Scientist: What is the target, and where on it does the binder sit?

Colleague: It is an alpha/beta hydrolase from Mycobacteriaceae, and the sequence may be just one domain of it. The site is mixed. Arg90 and Trp91 lie on a loop near Asp88, beside a helix carrying Gln112, Gln113 and Arg114. Around them are a loop with Arg144, Ile145 and Asn146, another with Gln34 and Pro36, and the chain's end, with Phe198 and Trp200. So there is positive charge, one prominent acid, and some greasy and aromatic surface.

Scientist: The binder is a nanobody, and I number both chains sequentially from their first residue.
Target: MTALIPNPEVHLASRRAPIIDELLAMPTVSGPNQGPVVVIAGARRDFTAYSALSRRLHTALFRTVFIAVNRRLRMSSRSVIGLLDALDIRWALLVGGRSGGQMAWTLAATEQQRFSGLVAVDCGHPRVPDVTGVVRDNDCPPVRINTTMLVAGPEGHAVARASGRHVYGDFRVAQLVGGRNSRESTAQLATEIVVRAFAW
Starting nanobody: QVQLVESGGGLVQSGDSLRLSCTASGRGLRIVLMGWYRQAPGKRRELVADISIRGLTSYADSVKGRFTISRDNTKDTVYLQMNSLKPEDTAVYYCNAAPALTNPSYWGKGTQVTVSS

Folding the sequences together gives this model.
Amino acid sequence: MTALIPNPEVHLASRRAPIIDELLAMPTVSGPNQGPVVVIAGARRDFTAYSALSRRLHTALFRTVFIAVNRRLRMSSRSVIGLLDALDIRWALLVGGRSGGQMAWTLAATEQQRFSGLVAVDCGHPRVPDVTGVVRDNDCPPVRINTTMLVAGPEGHAVARASGRHVYGDFRVAQLVGGRNSRESTAQLATEIVVRAFAW
Amino acid sequence: QVQLVESGGGLVQSGDSLRLSCTASGRGLRIVLMGWYRQAPGKRRELVADISIRGLTSYADSVKGRFTISRDNTKDTVYLQMNSLKPEDTAVYYCNAAPALTNPSYWGKGTQVTVSS
């Protein structure tokens, strides 16, 4: 079974109400038709910021899949796997940060056979209080896939140390260089993604 | 191109065990995920179990505790040990294998498992 890369603007498979929900959940797929895959979870407003990262990954011959997170479209881990199955994507490097961080960590914890690894940008395991003191999911299981956290500042490093107790794979923590979404941090992130994708 | 060869299906009685195996062969492809799906007449194909190259597993709720998936990475072979079989386990069982660097995944031709009362 071979799946074509869908048009990122429109994908129509059926005309019932579940189709409307599915269209709102449509991932943005770009890059080569074949090859290793990176799945990026983030808020739709972050898509432009991820465009520069995606271009770097496309040059490295990775296909990229952006999955938007928002309140109206509640994406369970099972729903995300369903989207990946429809695209015949069975194995991917998982990336998350900002609003997409909780989805990425939860996927890594609950659907871990499907991912080569996790790269989390300035976001920690959901059982760990974030930099504002909030625990996002006190019941989130440990992550068994290899994980890299990119963090900034003492508060970010504290979250990373606490998060490490919930990672049973290789766990790497690195200081973000430059500002968030800067040219430097984007290059660093692309490098960490490529390395993690082949170090499973 | 990857070829999948399944074996181990058959007709058995309720309560019996069967062991399915599936070997992936093909030049230069590293298989990172292997699994078993099943399809009963009139039903959609459903995941039974899968296992990654690192040994991480997932099981359908209906088979947890009765079925065990394992793999031999040196032979690119996946096994499904099916214990305490029930008539509702009757289906064609399909092997799926996913390489690291390409899509799509590959499917076997299927092997029939029939569990009589």
Are the structures and binding effects measured?

Colleague: No. Every structure and every binding effect discussed here is a computer prediction, and nothing has been tested at the bench.

Scientist: Take the start as the reference. The first mutant is P104K+S105E, in CDR3. Binder Pro104 rests against target Asp88, and binder Ser105 hydrogen-bonds to Asp88 through both backbone and side chain. What happens?

Colleague: It is expected to be a much weaker binder, so the reference stays. Lys104 has only a glancing contact with target Gln34. Glu105 forms a salt bridge with target Arg90 but sits close to Asp88, and repulsion between those two acids probably costs more than the bridge returns. Binder Asn96 also gains a hydrogen bond to Arg90.

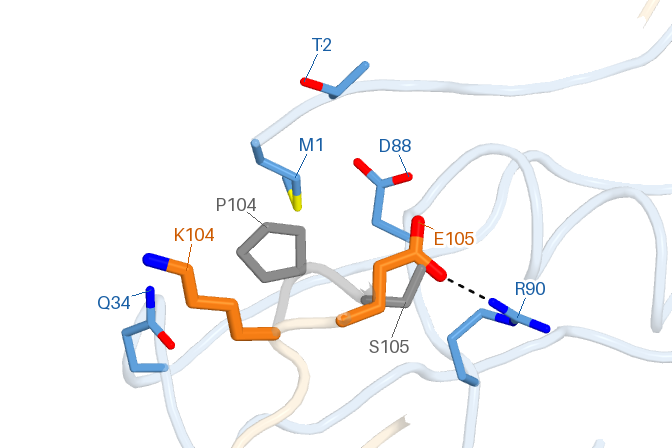
Close-up of P104K+S105E near target Gln34, Asp88 and Arg90, with the old side chains gray, the new ones orange and the target's residues blue. The close-ups each come from a single predicted structure, whose polar contacts are dashed; the description keeps to bonds found in a majority of the models.

Scientist: Next, L33D+L56I. Leu33, in CDR1, lies against target Arg90 and Gln113. Leu56, in CDR2, covers Gln112, Gln113 and Arg144.

Colleague: Predicted affinity decreases sharply, and the reference is unchanged. The model finds no placement it trusts, so there are no new contacts to read. One possible reason is that aspartate gives up leucine's greasy surface at 33. The pair doesn't show how much the gentler change at 56 matters.

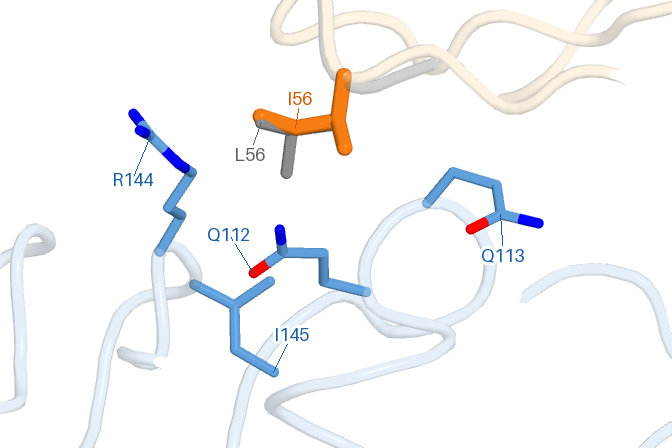
Close-up of L56I, laid onto the earlier design's pose, with target Gln112, Gln113, Arg144 and Ile145.

Scientist: And I53F+R54N, both in CDR2? Ile53 sits against target Trp200, while the Arg54 side chain hydrogen-bonds to the backbone of Arg144.

Colleague: The modelled interface deteriorates badly, so neither edit is kept. Again the predicted placement is unreliable. Asparagine is much shorter than arginine and has lost its positive charge, so it probably can't replace Arg54's contact.

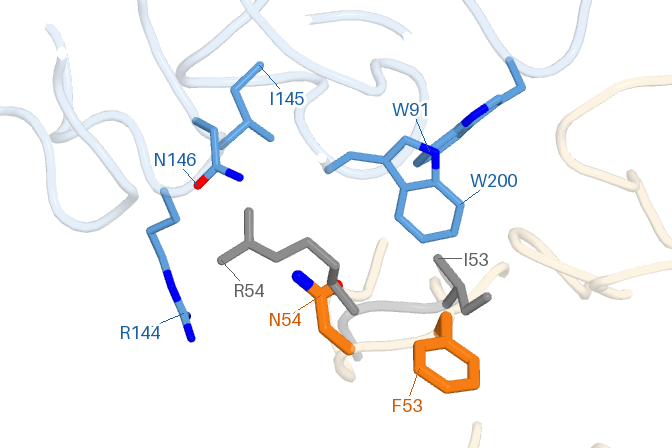
Close-up of I53F+R54N with target Trp91, Arg144, Ile145, Asn146 and Trp200.

Scientist: What about S52D+S105F? In the reference, Ser52 of CDR2 touches target Trp91 and Gln113, and Ser105 has its hydrogen bonds to Asp88.

Colleague: This mutant is expected to be a far weaker binder, and the reference holds. No dependable contacts emerge. Phenylalanine is far bulkier than serine and its side chain can't hydrogen-bond, which probably suits the spot beside Asp88 poorly. The share due to S52D is unknown.

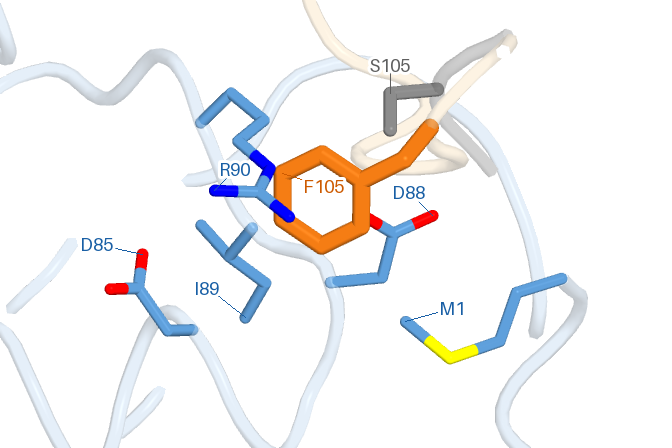
Close-up of S105F, laid onto the earlier design's pose, with target Asp85, Asp88, Ile89 and Arg90.

Scientist: Then I53S+S105Q, which changes the Trp200 neighbor and the Asp88 partner together. Glutamine at least stays polar.

Colleague: Predicted affinity falls steeply, and the reference remains. The model can't settle how this mutant docks. Serine offers much less greasy surface than isoleucine to Trp200, a likely loss, though the longer Gln105 may contribute too.

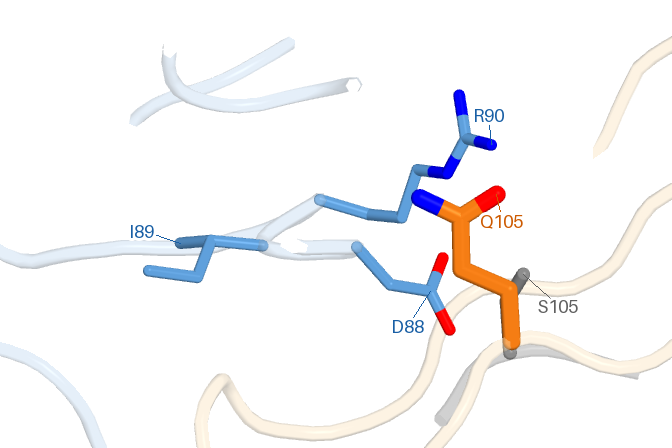
Close-up of S105Q, laid onto the earlier design's pose, with target Asp88, Ile89 and Arg90.

Scientist: Now D50M+S52D in CDR2. Asp50 hydrogen-bonds to target Gln113 and lies against it, and Ser52 touches Trp91 and Gln113.

Colleague: A much weaker binder is expected, so both positions stay as they were. No new contact can be trusted. Methionine lacks the polar group that lets Asp50 hydrogen-bond to Gln113, which may explain part of the drop.

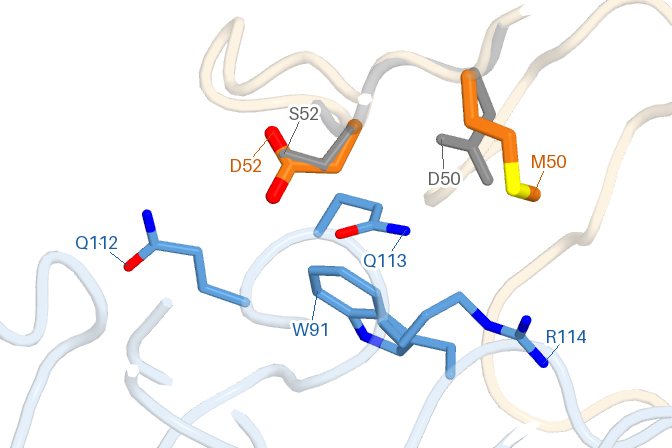
Close-up of D50M+S52D, laid onto the earlier design's pose, with target Trp91, Gln112, Gln113 and Arg114.

Scientist: D50Y+N103Y keeps a polar group at 50 but adds a ring. Asn103, in CDR3, hydrogen-bonds to target Gln34 through its backbone.

Colleague: The modelled interface deteriorates severely, and the reference carries on. Its new arrangement is too uncertain to describe. Tyrosine is much larger than either residue it replaces, so crowding is a fair guess, but the pair can't say at which position.

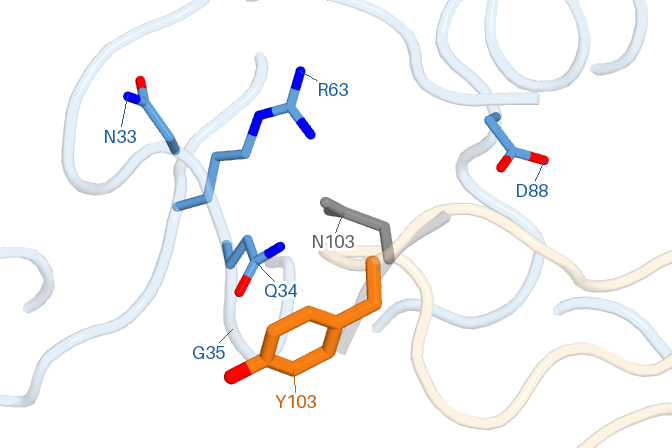
Close-up of N103Y, laid onto the earlier design's pose, with target Asn33, Gln34, Gly35, Arg63 and Asp88.

Scientist: How does S52Y+L101V do? Ser52 still touches Trp91 and Gln113, and Leu101 of CDR3 nestles against target Pro36 and Phe198.

Colleague: Predicted affinity decreases by a large margin, so the reference is kept. The prediction gives no firm docking. Tyr52 may be too big for a place that holds serine, and Val101 offers less greasy surface than leucine. Either could be to blame.

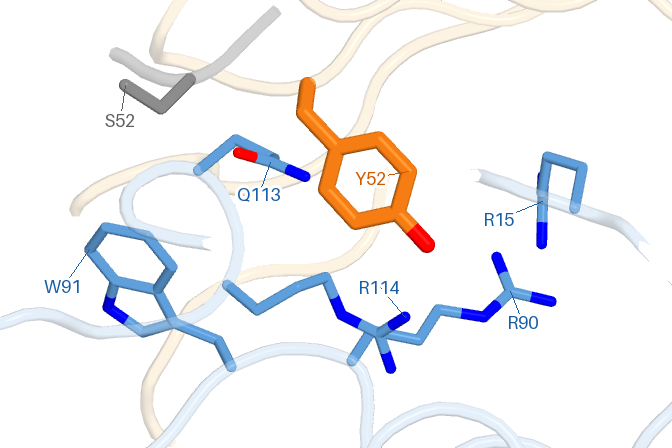
Close-up of S52Y with target Arg15, Arg90, Trp91, Gln113 and Arg114.

Scientist: L33Q+D50Q puts glutamine at two positions. Leu33 lies against Arg90 and Gln113, and Asp50 bonds to Gln113.

Colleague: This one is expected to be a weaker binder, a plain drop, and the reference stands. Here contacts can be read. Gln33 only grazes target Arg90, Gln113 and Arg114, while Gln50 hydrogen-bonds to Gln113 and Arg114, and binder Ser58 gains a bond to Gln113. The added polar contacts apparently don't repay the greasy packing lost at 33.

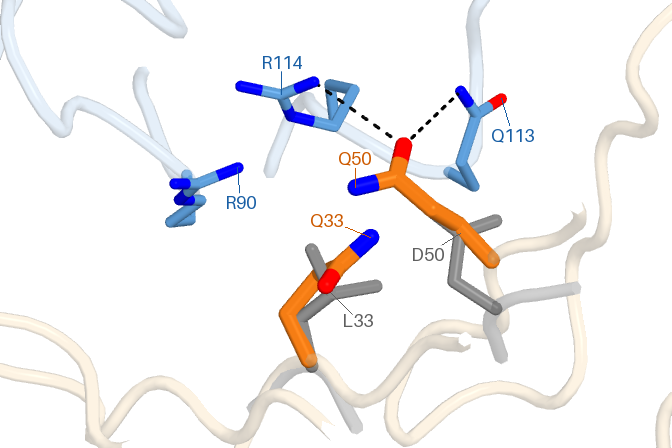
Close-up of L33Q+D50Q with target Arg90, Gln113 and Arg114.

Scientist: L101F+P104E returns to CDR3. Leu101 sits against Pro36 and Phe198, and Pro104 against Asp88.

Colleague: Predicted affinity increases, and this mutant becomes the reference. Phe101 keeps Pro36 and Phe198 and adds target Trp200. Glu104 hydrogen-bonds to Gln34, while Ser105 loses its backbone bond to Asp88. The larger aromatic side chain probably helps on this greasy patch, but the two edits aren't separated.

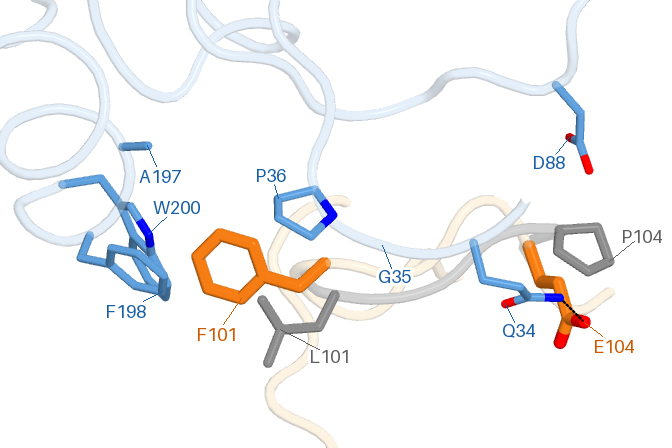
Close-up of L101F+P104E with target Gln34, Pro36, Asp88, Phe198 and Trp200.

Scientist: On that new reference, V32I+S105Q. Val32, in CDR1, touches target Trp91 and Trp200, and Ser105 now has only light contact with Asp88 and Arg90.

Colleague: It is expected to bind much more weakly, so the reference, with Phe101 and Glu104, stays. The model commits to no docking. V32I is a small, greasy-for-greasy change, and the contacts don't explain so large a loss.

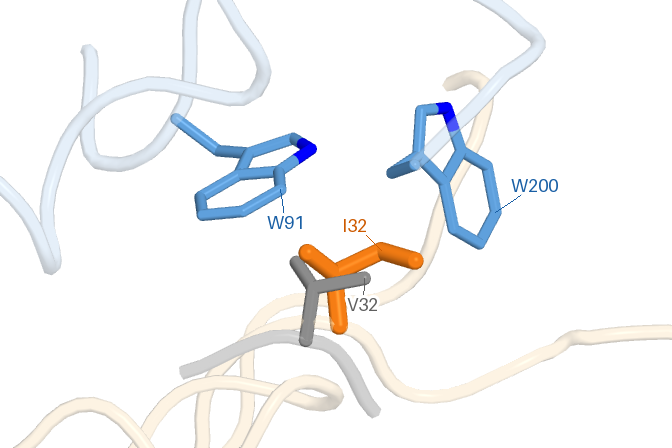
Close-up of V32I with target Trp91 and Trp200.

Scientist: Consider A98P+A100Y, also in CDR3. Ala98 rests against Arg90, and Ala100 makes slight contact with Trp200.

Colleague: The modelled interface deteriorates greatly, and both alanines remain. No reliable contacts replace the old ones. Proline restricts the backbone and tyrosine adds bulk, so the loop may no longer fit, though which edit does the harm is open.

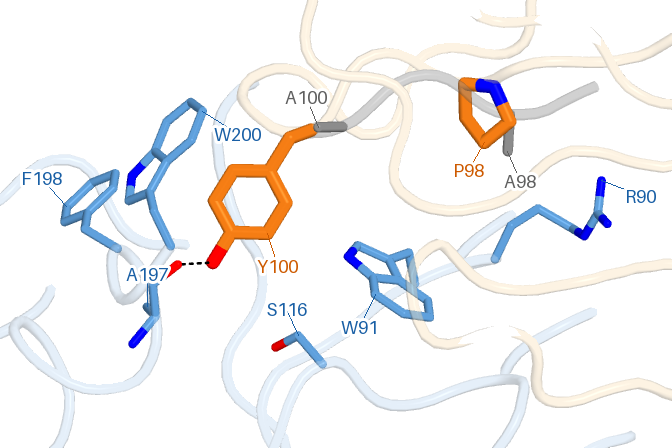
Close-up of A98P+A100Y with target Arg90, Trp91, Phe198 and Trp200.

Scientist: S52T+R54G comes next. Ser52 touches Trp91 and Gln113. In this reference the Arg54 side chain bonds to the Arg144 backbone and to Asn146, and lies against Trp200.

Colleague: Predicted affinity drops heavily, leaving the reference in place. The docking is again unresolved. Glycine has no side chain, so everything Arg54's side chain did must go, which is the likeliest reason. Threonine's part can't be judged.

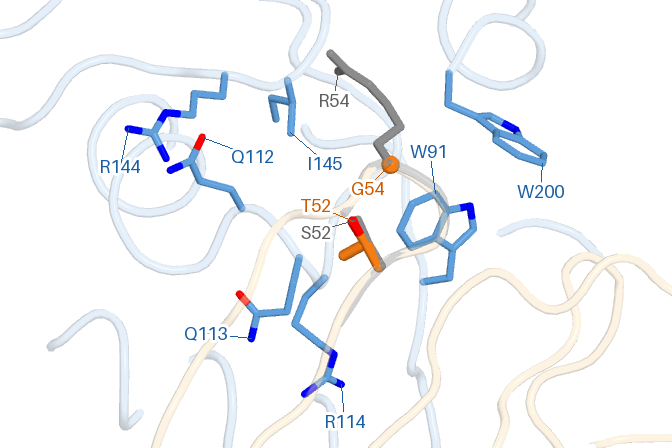
Close-up of S52T+R54G, laid onto the earlier design's pose, with target Trp91, Gln113, Arg144 and Trp200.

Scientist: What does L56E+F101H do? Leu56 covers Gln112, Gln113 and Arg144, and Phe101 touches Pro36, Phe198 and Trp200.

Colleague: A far weaker binder is expected, and the reference is retained. Glu56 still lies against Gln112 and Gln113 but loses Arg144, and His101 keeps only Phe198. Binder Arg54 swings away from Arg144, Asn146 and Trp200 toward Trp91 and the backbones of Gln112 and Phe115. More polar side chains probably cover these surfaces less well.

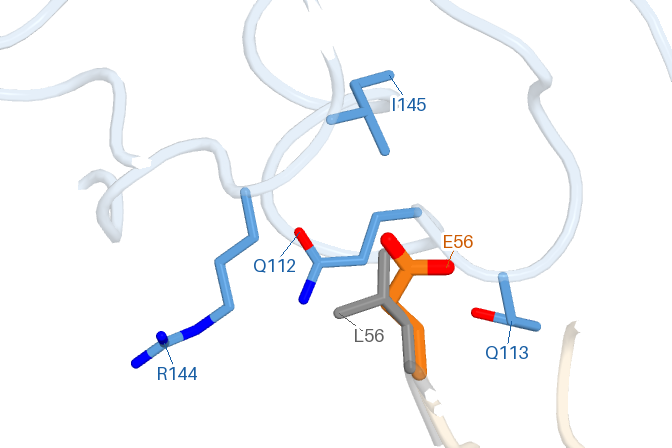
Close-up of L56E with target Gln112, Gln113, Arg144 and Ile145.

Scientist: L56F+E104P changes 56 again and restores the original proline at 104. Leu56 has the contacts just described, and Glu104 bonds to Gln34.

Colleague: The modelled interface improves, so the reference now has Phe56, Phe101 and Pro104. Phe56 keeps all of leucine's contacts and adds target Ile145. Pro104 is back against Asp88, and Ser105 regains its backbone bond there. In exchange, Asp50 loses its packing against Gln113 and Arg54 its contact with Trp200. The wider reach of Phe56 is a plausible reason, though the return of proline may share the credit.

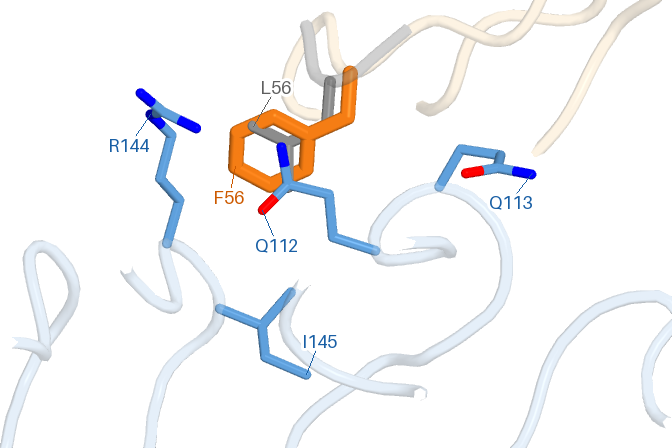
Close-up of L56F with target Gln112, Gln113, Arg144 and Ile145.

Scientist: Now L33W+P99T. Leu33 lies against Arg90 and Gln113. Pro99, in CDR3, has no steady contact with the target.

Colleague: This is expected to be a stronger binder, and it becomes the reference. Trp33 lies against Arg90 and Arg114, while Thr99 still has no steady contact. Elsewhere on the binder, Asp50 again rests against Gln113, Ser58 hydrogen-bonds to Gln113, and Asn96 to Arg90. A broad aromatic side chain commonly pairs well with arginine, so Trp33 is the likelier contributor, but P99T isn't tested alone.

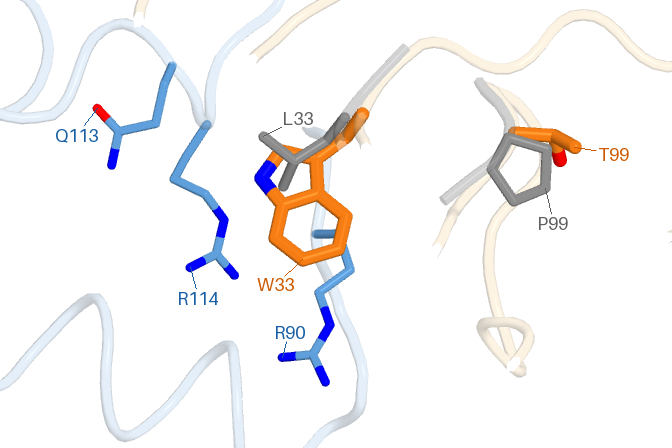
Close-up of L33W+P99T with target Arg90, Gln113 and Arg114.

Scientist: And W33G+S52A? Trp33 covers the two arginines, and Ser52 touches Trp91 and Gln113.

Colleague: Predicted affinity decreases drastically, so Trp33 and Ser52 stay. No trustworthy docking appears. Glycine removes the whole aromatic side chain from the arginines, probably a major loss, with the effect of S52A unknown.

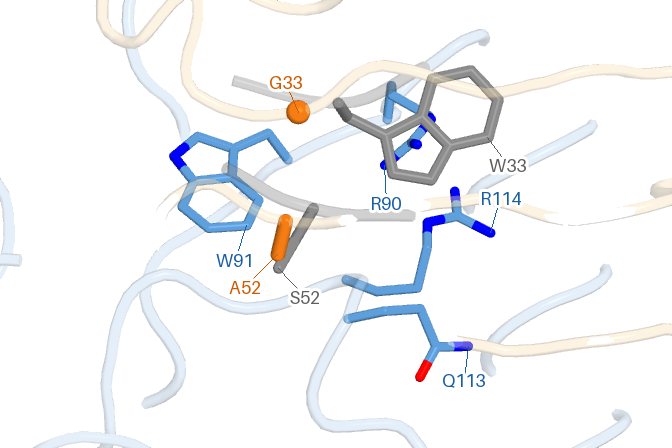
Close-up of W33G+S52A with target Arg90, Trp91, Gln113 and Arg114.

Scientist: Which design ends up best?

Colleague: The L33W+P99T mutant, which also carries L56F and L101F, with Pro104 as at the start. It is predicted to bind far better than the starting nanobody, and its modelled interface is a confident one.
Best design: QVQLVESGGGLVQSGDSLRLSCTASGRGLRIVWMGWYRQAPGKRRELVADISIRGFTSYADSVKGRFTISRDNTKDTVYLQMNSLKPEDTAVYYCNAATAFTNPSYWGKGTQVTVSS

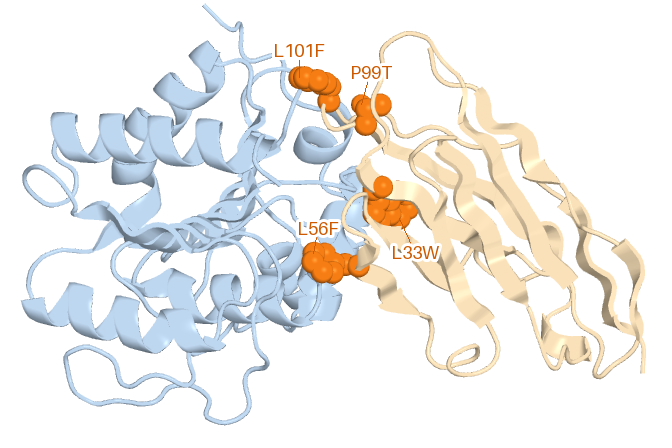
The whole final complex, with the target pale blue, the binder pale orange and the side chains that differ from the start as orange spheres.

Scientist: So what does this target want from a binder?

Colleague: The predictions favor broad aromatic side chains at three binder positions: Trp33 against Arg90 and Arg114, Phe56 across Gln112, Gln113, Arg144 and Ile145, and Phe101 against Pro36 and Phe198. Each arrived with a second edit, so the credit is likely rather than proven. Polar or smaller replacements at these positions all came in mutants predicted to be weaker.

Scientist: And the other positions?

Colleague: They favor keeping a long, positive arginine at 54, for Asn146 and Trp200, and a small serine at 105, for Asp88. Glutamate, phenylalanine and glutamine at 105 all appear in losing pairs. Asp50 and Ser52, near Gln113, are also best left alone, as every replacement tried there came in a weaker mutant. The same holds for Val32, Ile53 and Ala98, on thinner evidence. Position 104 is less clear: proline and glutamate each appear in an improved pair, lysine only in a losing one.

Scientist: What should a designer avoid?

Colleague: Putting an acid beside Asp88, trimming the side chains that cover the arginines and the greasy patch, and adding bulk where small residues already fit. Because the edits came in pairs, testing them singly would show which ones matter.